Designing an antibody Fv against a LytTR family transcriptional regulator from Eubacteriales

Target sequence: MQVEVKIDENVKDPKIIIVADKMTDEIGALVQSLSASYPKVIAGFSGDEVRLLEESEIVRIYAANQKVYAQTAKREYILRPRLYELEERLNKRLFVRISNSEIINLKKIVRLDLSMSGTICVELNNHTTAYVSRRYVTKIKQALGI

Starting Fv: VH: QVQLQQPGTDLVKPGASVKLSCKASGYGIKFLTMHWVKQRPGQGLEWIGNIFLVLGDTNQNEKFKNKATLTVDKSSSTAYMHLSSLTSEDSAVYYCAIRSGKLEYWGQGTTLTVSS VL: DIVMTQSQKFMSTSVGDRVSVTCKASQNVNKYVAWYQQKPGQSPKALIYSASNRYSGVPDRFTGSGSGTDFTLTISDVQSEDLTEYFCEQYYDEPYTFGGGTKLEIK

In silico complex, binder last:
């Protein structure tokens, strides 16, 4: 793999561009390693695209069909870390696990409904609804200070 | 039943600052997001931003990021909007509203007049 | 920013008529459109959410329809108290934005 650095006085923020004929496990591992060096970002995969997602743009993360997904305001990406690894890595002031299969961003909550016995219904700013499983109700209440 | 109480009027001088209040009452109000909306005479409604009352987290219209600061007193469920460097363009009615897909409540609005 | 356009600023109607107020979004906002009524000197009153759902207490004569970019508020059997101003709002993406308003007047 060749590495080239181009200095352009008109560039406001540095960027990394990986040019290849196809996505490979080696390229995925490289992106994951870059993501680990910048802990506020997580590599997200969508078909042919790879993006470094900032924590602030992630609305929720969930596991389904042996894959882990991140939802942003308008799009969904596959993440390579497992849910428990993301729970340990993500900023705990921003993210809370709400079930065996789901983590949400506390900054993206627009409404809570506590009227249901044994659960909490959470509305997120991307118009999705999440349900806190019974085992996690105490955990989210502590995270919200309620 | 949700109720939103706003002062009716406020008169301020150009260059000053003002802090507009919205007192929310009702069961579960702190678990809702409050929005602030501006309406100038003869102009439509402008969304200023919102605040999630239990956490104090805000999202703001970029147009107002240097004009308005949204805060909340979590214990009383009283939200505040601080407006700075007031000009005649800031003369408007300012509403607070609790909005979701199923719930909508509006305050009566505070009429702010910026006059020398 | 998503622009919400209400092309007719004024519409003339009579009590008992059927009138439709239109609103066009500059991009796809799915179903995340609300409709408001505002009488002079009063705060807005929410009529419709999610393009077609009436809020509790809103008369059946108010009907919302549309999705994507084109939205309509229809008032059947117009009453005298309906002769006021109506706004659409998209809440699909921030900043949330409102239409410029349509005022219904007596013919």
């Amino acid at each position: 793999m060749q590495v080239e650095v181009k200095i352009d006085e008109n560039v406001k923020d540095p960027k990394i561009i990986i040019v290849a004929d196809k996505m490979t496990d080696e390229i995925g591992a490289l992106v994951q390693s870059l993501s680990a060096s910048y802990p506020k970002v997580i590599a997200g995969f969508s078909g042919d695209e790879v993006r470094l997602l900032e924590e602030s743009e992630i609305v929720r993360i969930y596991a389904a069909n042996q894959k882990v997904y991140a939802q942003t305001a308008k799009r969904e990406y596959i993440l390579r870390p497992r849910l428990y690894e993301l729970e340990e890595r993500l900023n705990k002031r921003l993210f809370v696990r709400i079930s065996n299969s789901e983590i949400i961003n506390l900054k993206k909550i627009v409404r809570l409904d506590l009227s249901m016995s044994g659960t909490i219904c959470v509305e997120l700013n991307n118009h999705t609804t999440a349900y806190v499983s019974r085992r996690y109700v105490t955990k989210i209440k502590q995270a919200l200070g309620i | 039943q949700v109720q939103l109480q706003q002062p009716g009027t406020d008169l301020v001088k150009p260059g000053a600052s003002v802090k507009l209040s919205c007192k929310a009452s009702g069961y579960g109000i702190k678990f809702l997001t409050m929005h602030w909306v501006k309406q100038r005479p003869g102009q439509g409604l402008e969304w200023i931003g919102n605040i999630f009352l239990v956490l104090g987290d805000t999202n703001q219209n970029e147009k107002f990021k240097n004009k308005a600061t949204l805060t909340v007193d979590k214990s009383s469920s009283t939200a505040y909007m601080h407006l700075s460097s007031l000009t005649s363009e800031d003369s408007a009615v300012y509403y607070c509203a609790i909005r979701s897909g199923k719930l909508e409540y509006w305050g009566q609005g505070t009429t702010l007049t910026v006059s020398s | 920013d998503i622009v919400m356009t209400q092309s007719q600023k004024f519409m003339s109607t009579s009590v008992g008529d059927r009138v439709s107020v239109t609103c066009k979004a500059s991009q796809n906002v799915n179903k995340y459109v609300a409709w408001y009524q505002q009488k002079p000197g009063q705060s807005p009153k929410a009529l419709i959410y999610s393009a077609s759902n009436r809020y509790s207490g809103v008369p059946d004569r108010f009907t919302g329809s549309g999705s994507g970019t084109d939205f309509t508020l229809t008032i059947s059997d117009v009453q005298s108290e309906d002769l006021t101003e109506y706004f659409c709002e998209q809440y699909y993406d921030e900043p949330y934005t409102f239409g410029g308003g349509t005022k219904l007047e007596i013919k």

The site spans the target's strand residues V110, R111, L112 and H127, helical L106, K107 and L144, and loop residues including K74, I109, L114 and I146. Antibody residues are marked VH or VL and numbered sequentially along each chain; unmarked residues are the target's. Nothing here is measured: structures and binding effects are computational predictions. Each mutant is built on and compared with the incumbent, the best design so far.

Problem: Are VH F31H, VH S100L and VL D93K together predicted to improve binding, or are they a liability?

Solution: They are a predicted liability. VH F31 lies against hydrophobic L112, L114 and I146, while VL D93 forms a salt bridge with K74. The mutant cannot be placed reliably; polar histidine and lysine's repulsive charge are both suspects.

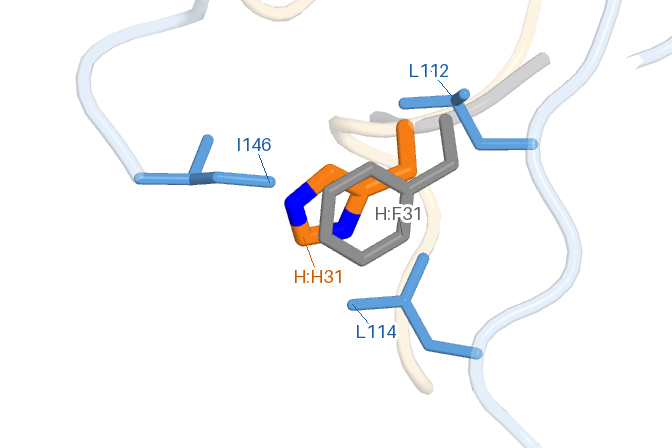
VH F31H overlaid on the earlier pose near L112, L114 and I146, with the old side chain gray, the new orange and target residues blue. Each close-up shows one of several predicted models, with close polar atoms joined by dashes; the discussion ignores those that don't recur across predictions.

Problem: Does the mutant with VH V54A, VH D57E and VL Y32W enhance predicted binding?

Solution: No, it sharply reduces predicted binding. In the incumbent, VH V54 grazes L144 and I146, VH D57 pairs with K107, and VL Y32 rests on H127. The mutant's pose is uncertain, leaving the cause unclear.

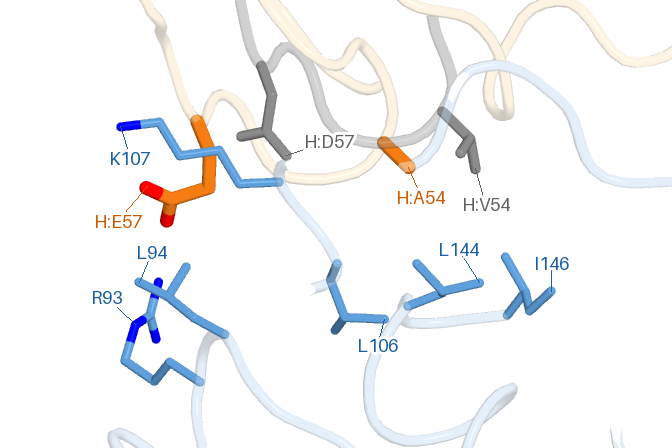
VH D57E and VH V54A with K107, L144 and I146.

Problem: After VL Y32Q and VL Y91N, is the Fv expected to attach better?

Solution: No, it is expected to attach far less well, with no dependable pose. Both tyrosines lie against H127, suggesting that small amides replace their aromatic surfaces poorly.

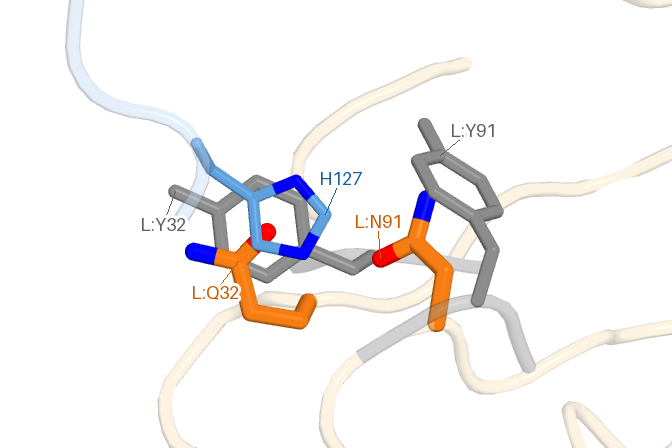
VL Y91N and VL Y32Q beside H127.

Problem: Do VH F31V, VH D57N and VL D93N help predicted binding, or hurt it?

Solution: They hurt predicted binding. A large hydrophobic side chain shrinks, and the charges facing K107 and K74 disappear. The pose is unresolved, and no mutation can be singled out.

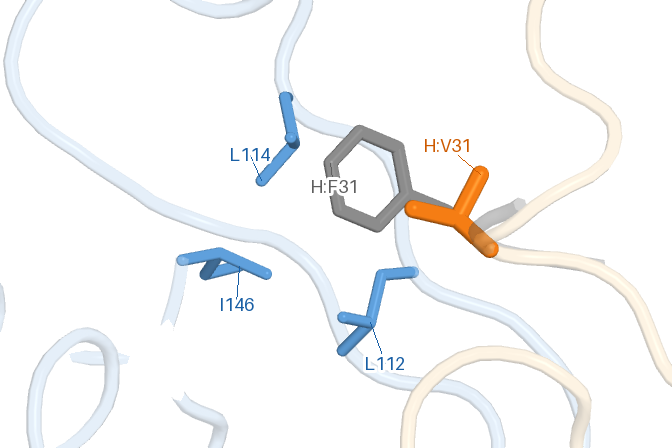
VH F31V with L112, L114 and I146.

Problem: Does VH L32N enhance modelled binding?

Solution: Yes, it greatly enhances modelled binding and becomes the incumbent. Both side chains contact R111, so contacts alone do not explain the gain. A polar amide plausibly suits this charged neighbor better than leucine does.

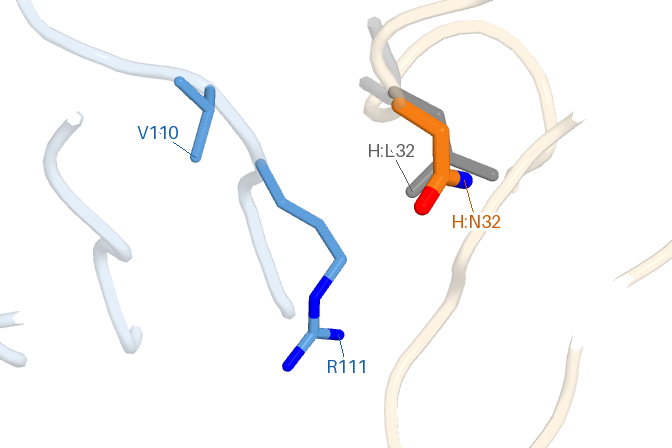
VH L32N beside V110 and R111.

Problem: With VH F31L and VH D57S, is attachment predicted to be better?

Solution: Yes, predicted attachment is better, and both mutations carry forward. VH L31 keeps its backbone hydrogen bond to L112 but loses I146. VH S57 touches K107 without a salt bridge. Meanwhile, VH V54 settles against L144 and VH L55 reaches L106, which may outweigh those losses.

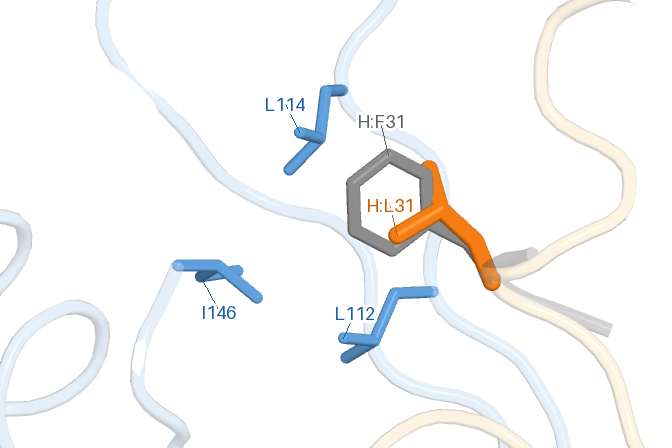
VH F31L with L112, L114 and I146.

Problem: Is VH F52V a predicted improvement or a liability?

Solution: It is a severe predicted liability. VH F52 covers I109, V110 and L112, and the valine mutant finds no convincing pose. Valine is probably too small to fill that space.

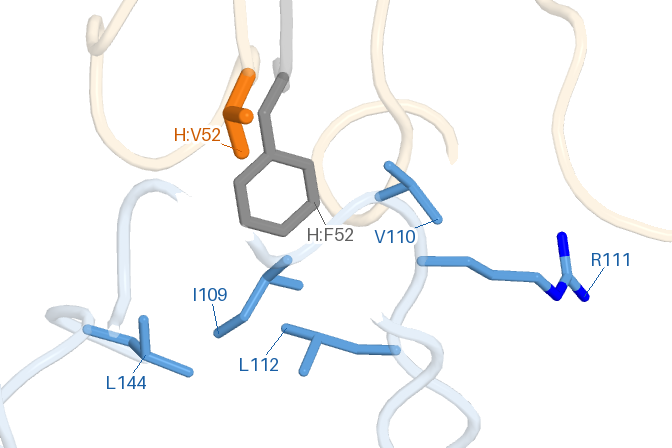
VH F52V with I109, V110 and L112.

Problem: Does VH S57Q strengthen computed binding?

Solution: No, it weakens computed binding. Glutamine contacts K107 just as serine does, so the reason is unclear; its longer, more flexible side chain may cost more to hold still.

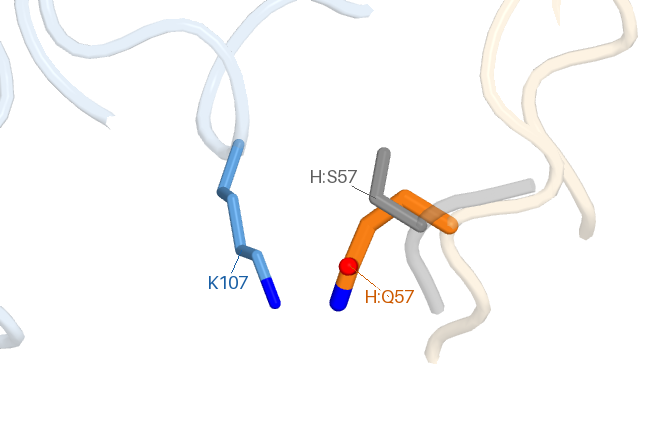
VH S57Q beside K107.

Problem: After VH F52Y and VL Y32I, should we expect better attachment?

Solution: No, expected attachment is much poorer. VH Y52 keeps I109 and V110 but loses L112, perhaps because its hydroxyl fits badly in hydrophobic surroundings. VL I32 still touches H127 but has no ring. Either mutation could be responsible.

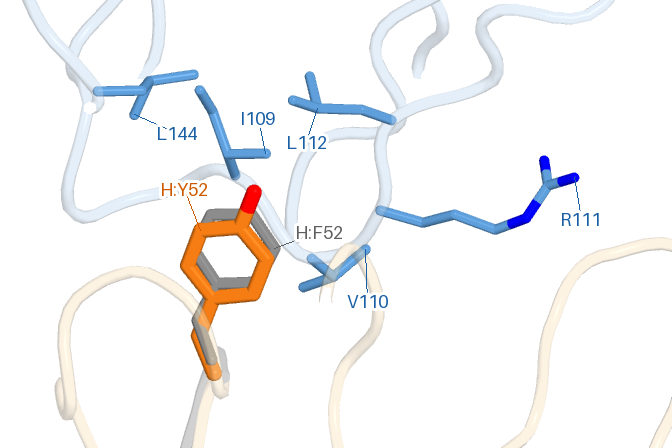
VH F52Y with I109, V110 and L112.

Problem: Are VH N32L, VH S100H and VH G101N an asset or a liability for predicted binding?

Solution: They are a major predicted liability. VH H100 gains contact with R111 and a hydrogen bond to E123, while VH N101 loses glycine's faint touch on R111. VH L32 still meets R111, but undoing the earlier asparagine gain probably contributes to the drop.

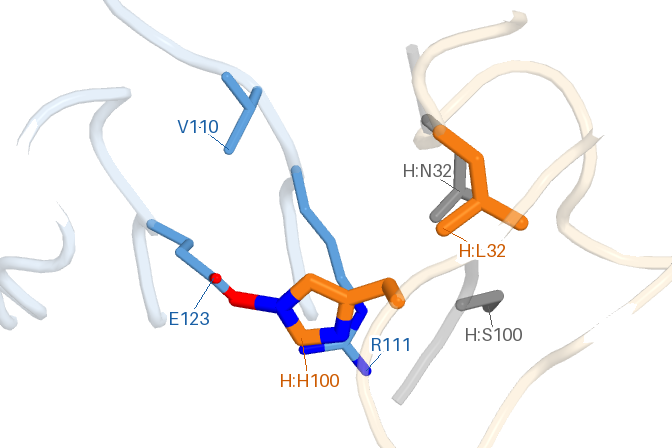
VH N32L and VH S100H with V110, R111 and E123.

Problem: Does the mutant with VH L31D, VH V54F and VH L55I enhance modelled binding?

Solution: No, modelled binding falls steeply, and no trustworthy pose emerges. The original residues face hydrophobic L112, L114, L144 and L106. Aspartate's charge probably suits that surface poorly, though the two shape changes may also matter.

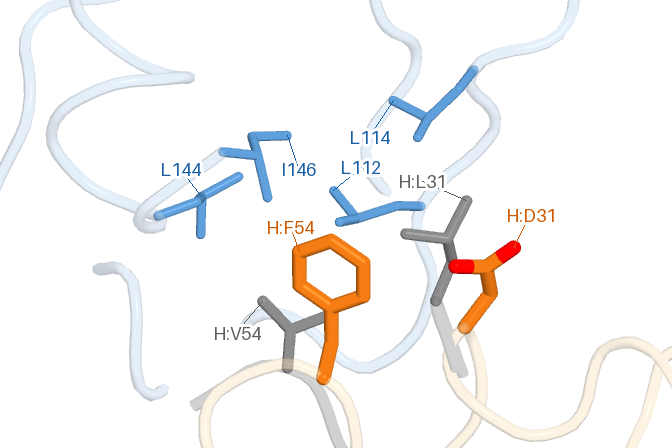
VH L31D and VH V54F with L112, L114, L144 and I146.

Problem: After VH L31F, VH V54L and VL E94T, is the Fv predicted to attach better?

Solution: Yes, it is predicted to attach better, making this the incumbent. VH F31 regains I146, and VH L54 reaches I146 as well as L144. VL T94 gives up glutamate's marginal contact with N125. Fuller hydrophobic coverage is a plausible explanation, though no mutation is isolated.

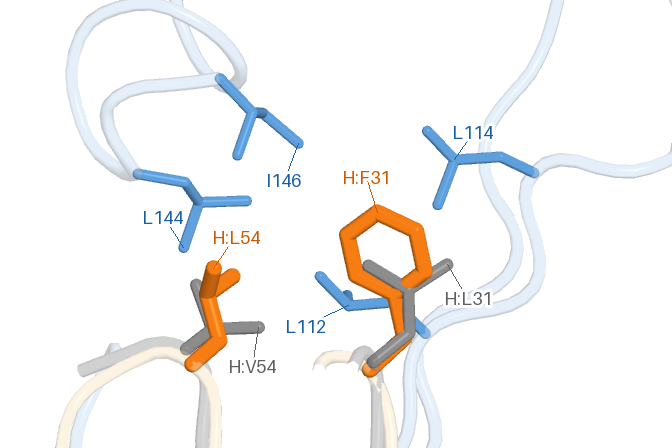
VH L31F and VH V54L with L112, L114, L144 and I146.

Problem: Do VH F31I, VH N32V and VH N59Y improve computed binding, or impair it?

Solution: They badly impair computed binding. VH I31 loses I146, and VH V32 only brushes V110 and R111. VH Y59, replacing a residue that grazes N125, hydrogen-bonds to K108, N125 and the K107 backbone, and VH S100 gains contact with R111. These additions apparently fail to compensate.

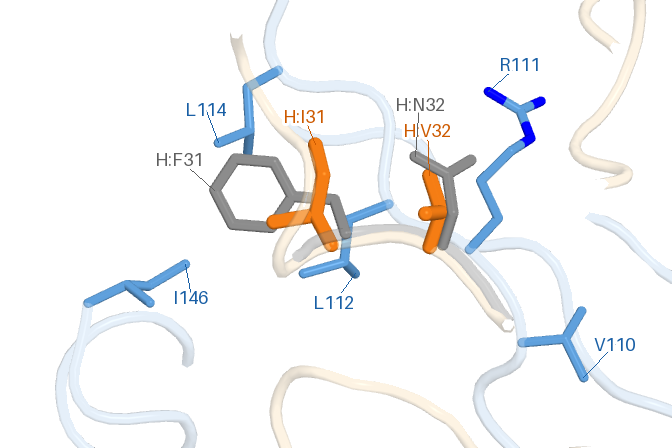
VH F31I and VH N32V with R111, L112, L114 and I146.

Problem: Does the mutant with VH L54S and VL Y32T enhance predicted binding?

Solution: No, it greatly reduces predicted binding. VH S54 lets go of L144 and I146, and VL T32 scarcely reaches H127. Both small polar residues seem too short for these surfaces.

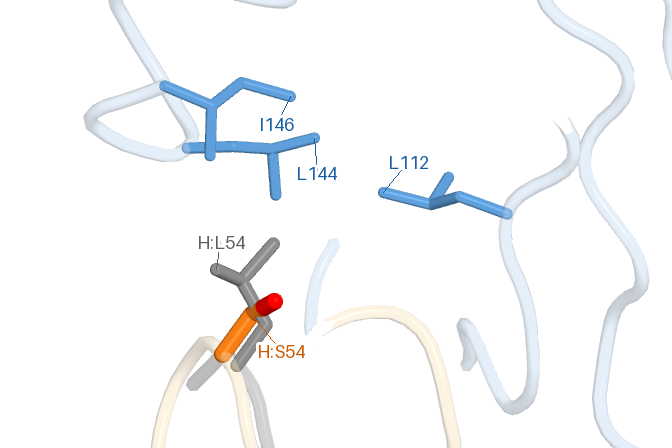
VH L54S with L112, L144 and I146.

Problem: With VH F52I, VH S57R and VL D93E, is better attachment expected?

Solution: No, far weaker attachment is expected, and the pose is uncertain. The ring over I109, V110 and L112 disappears, a positive charge replaces serine beside K107, and the acid facing K74 lengthens. Any of these could contribute.

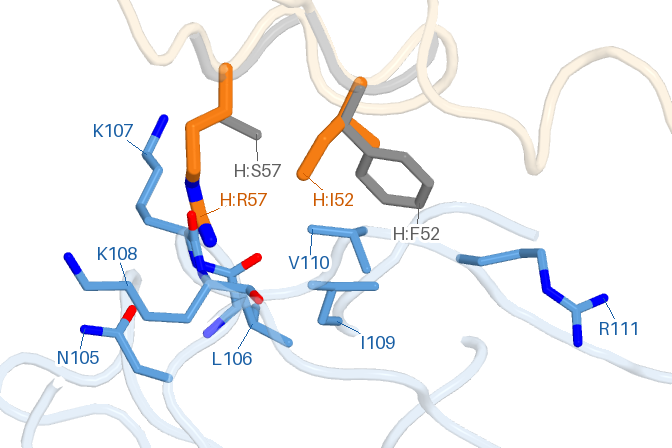
VH F52I and VH S57R overlaid on the earlier pose, with K107, I109 and V110.

The best design carries VH L32N, VH V54L, VH D57S and VL E94T. It has a confidently modelled interface and is predicted to bind far better than the start.

Final Fv: VH: QVQLQQPGTDLVKPGASVKLSCKASGYGIKFNTMHWVKQRPGQGLEWIGNIFLLLGSTNQNEKFKNKATLTVDKSSSTAYMHLSSLTSEDSAVYYCAIRSGKLEYWGQGTTLTVSS VL: DIVMTQSQKFMSTSVGDRVSVTCKASQNVNKYVAWYQQKPGQSPKALIYSASNRYSGVPDRFTGSGSGTDFTLTISDVQSEDLTEYFCEQYYDTPYTFGGGTKLEIK

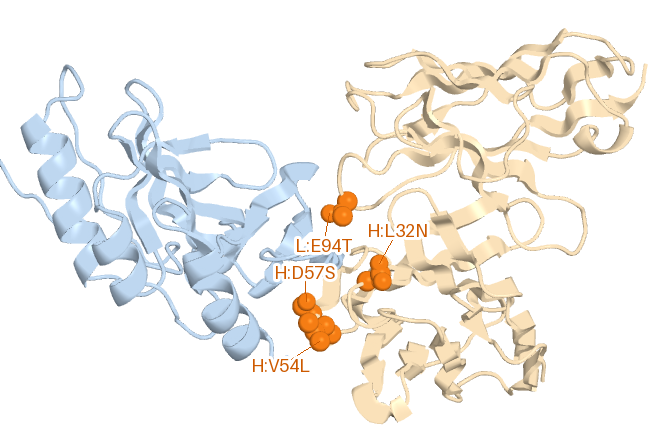
The final complex, with the target pale blue, the Fv pale orange and side chains differing from the start as orange spheres.

The predictions favor an Fv that hydrogen-bonds to the target's strand, through VH F31 to L112 and VH T33 to V110, and covers the neighboring hydrophobic surface. That calls for phenylalanine at VH 52, phenylalanine or perhaps leucine at VH 31, and leucines at VH 54 and VH 55. Beside the basic residues, they favor compact polar side chains: asparagine at VH 32 for R111 and serine at VH 57 for K107. VL Y32, VL Y91 and VL Y92 hold H127 and VL D93 pairs with K74, although none is tested alone.

The predictions argue against shrinking VH F52, leucine at VH 32 and glutamine at VH 57. Combined mutants also caution against polar residues on the hydrophobic patch, removing the tyrosines around H127, and trading established contacts for new hydrogen bonds.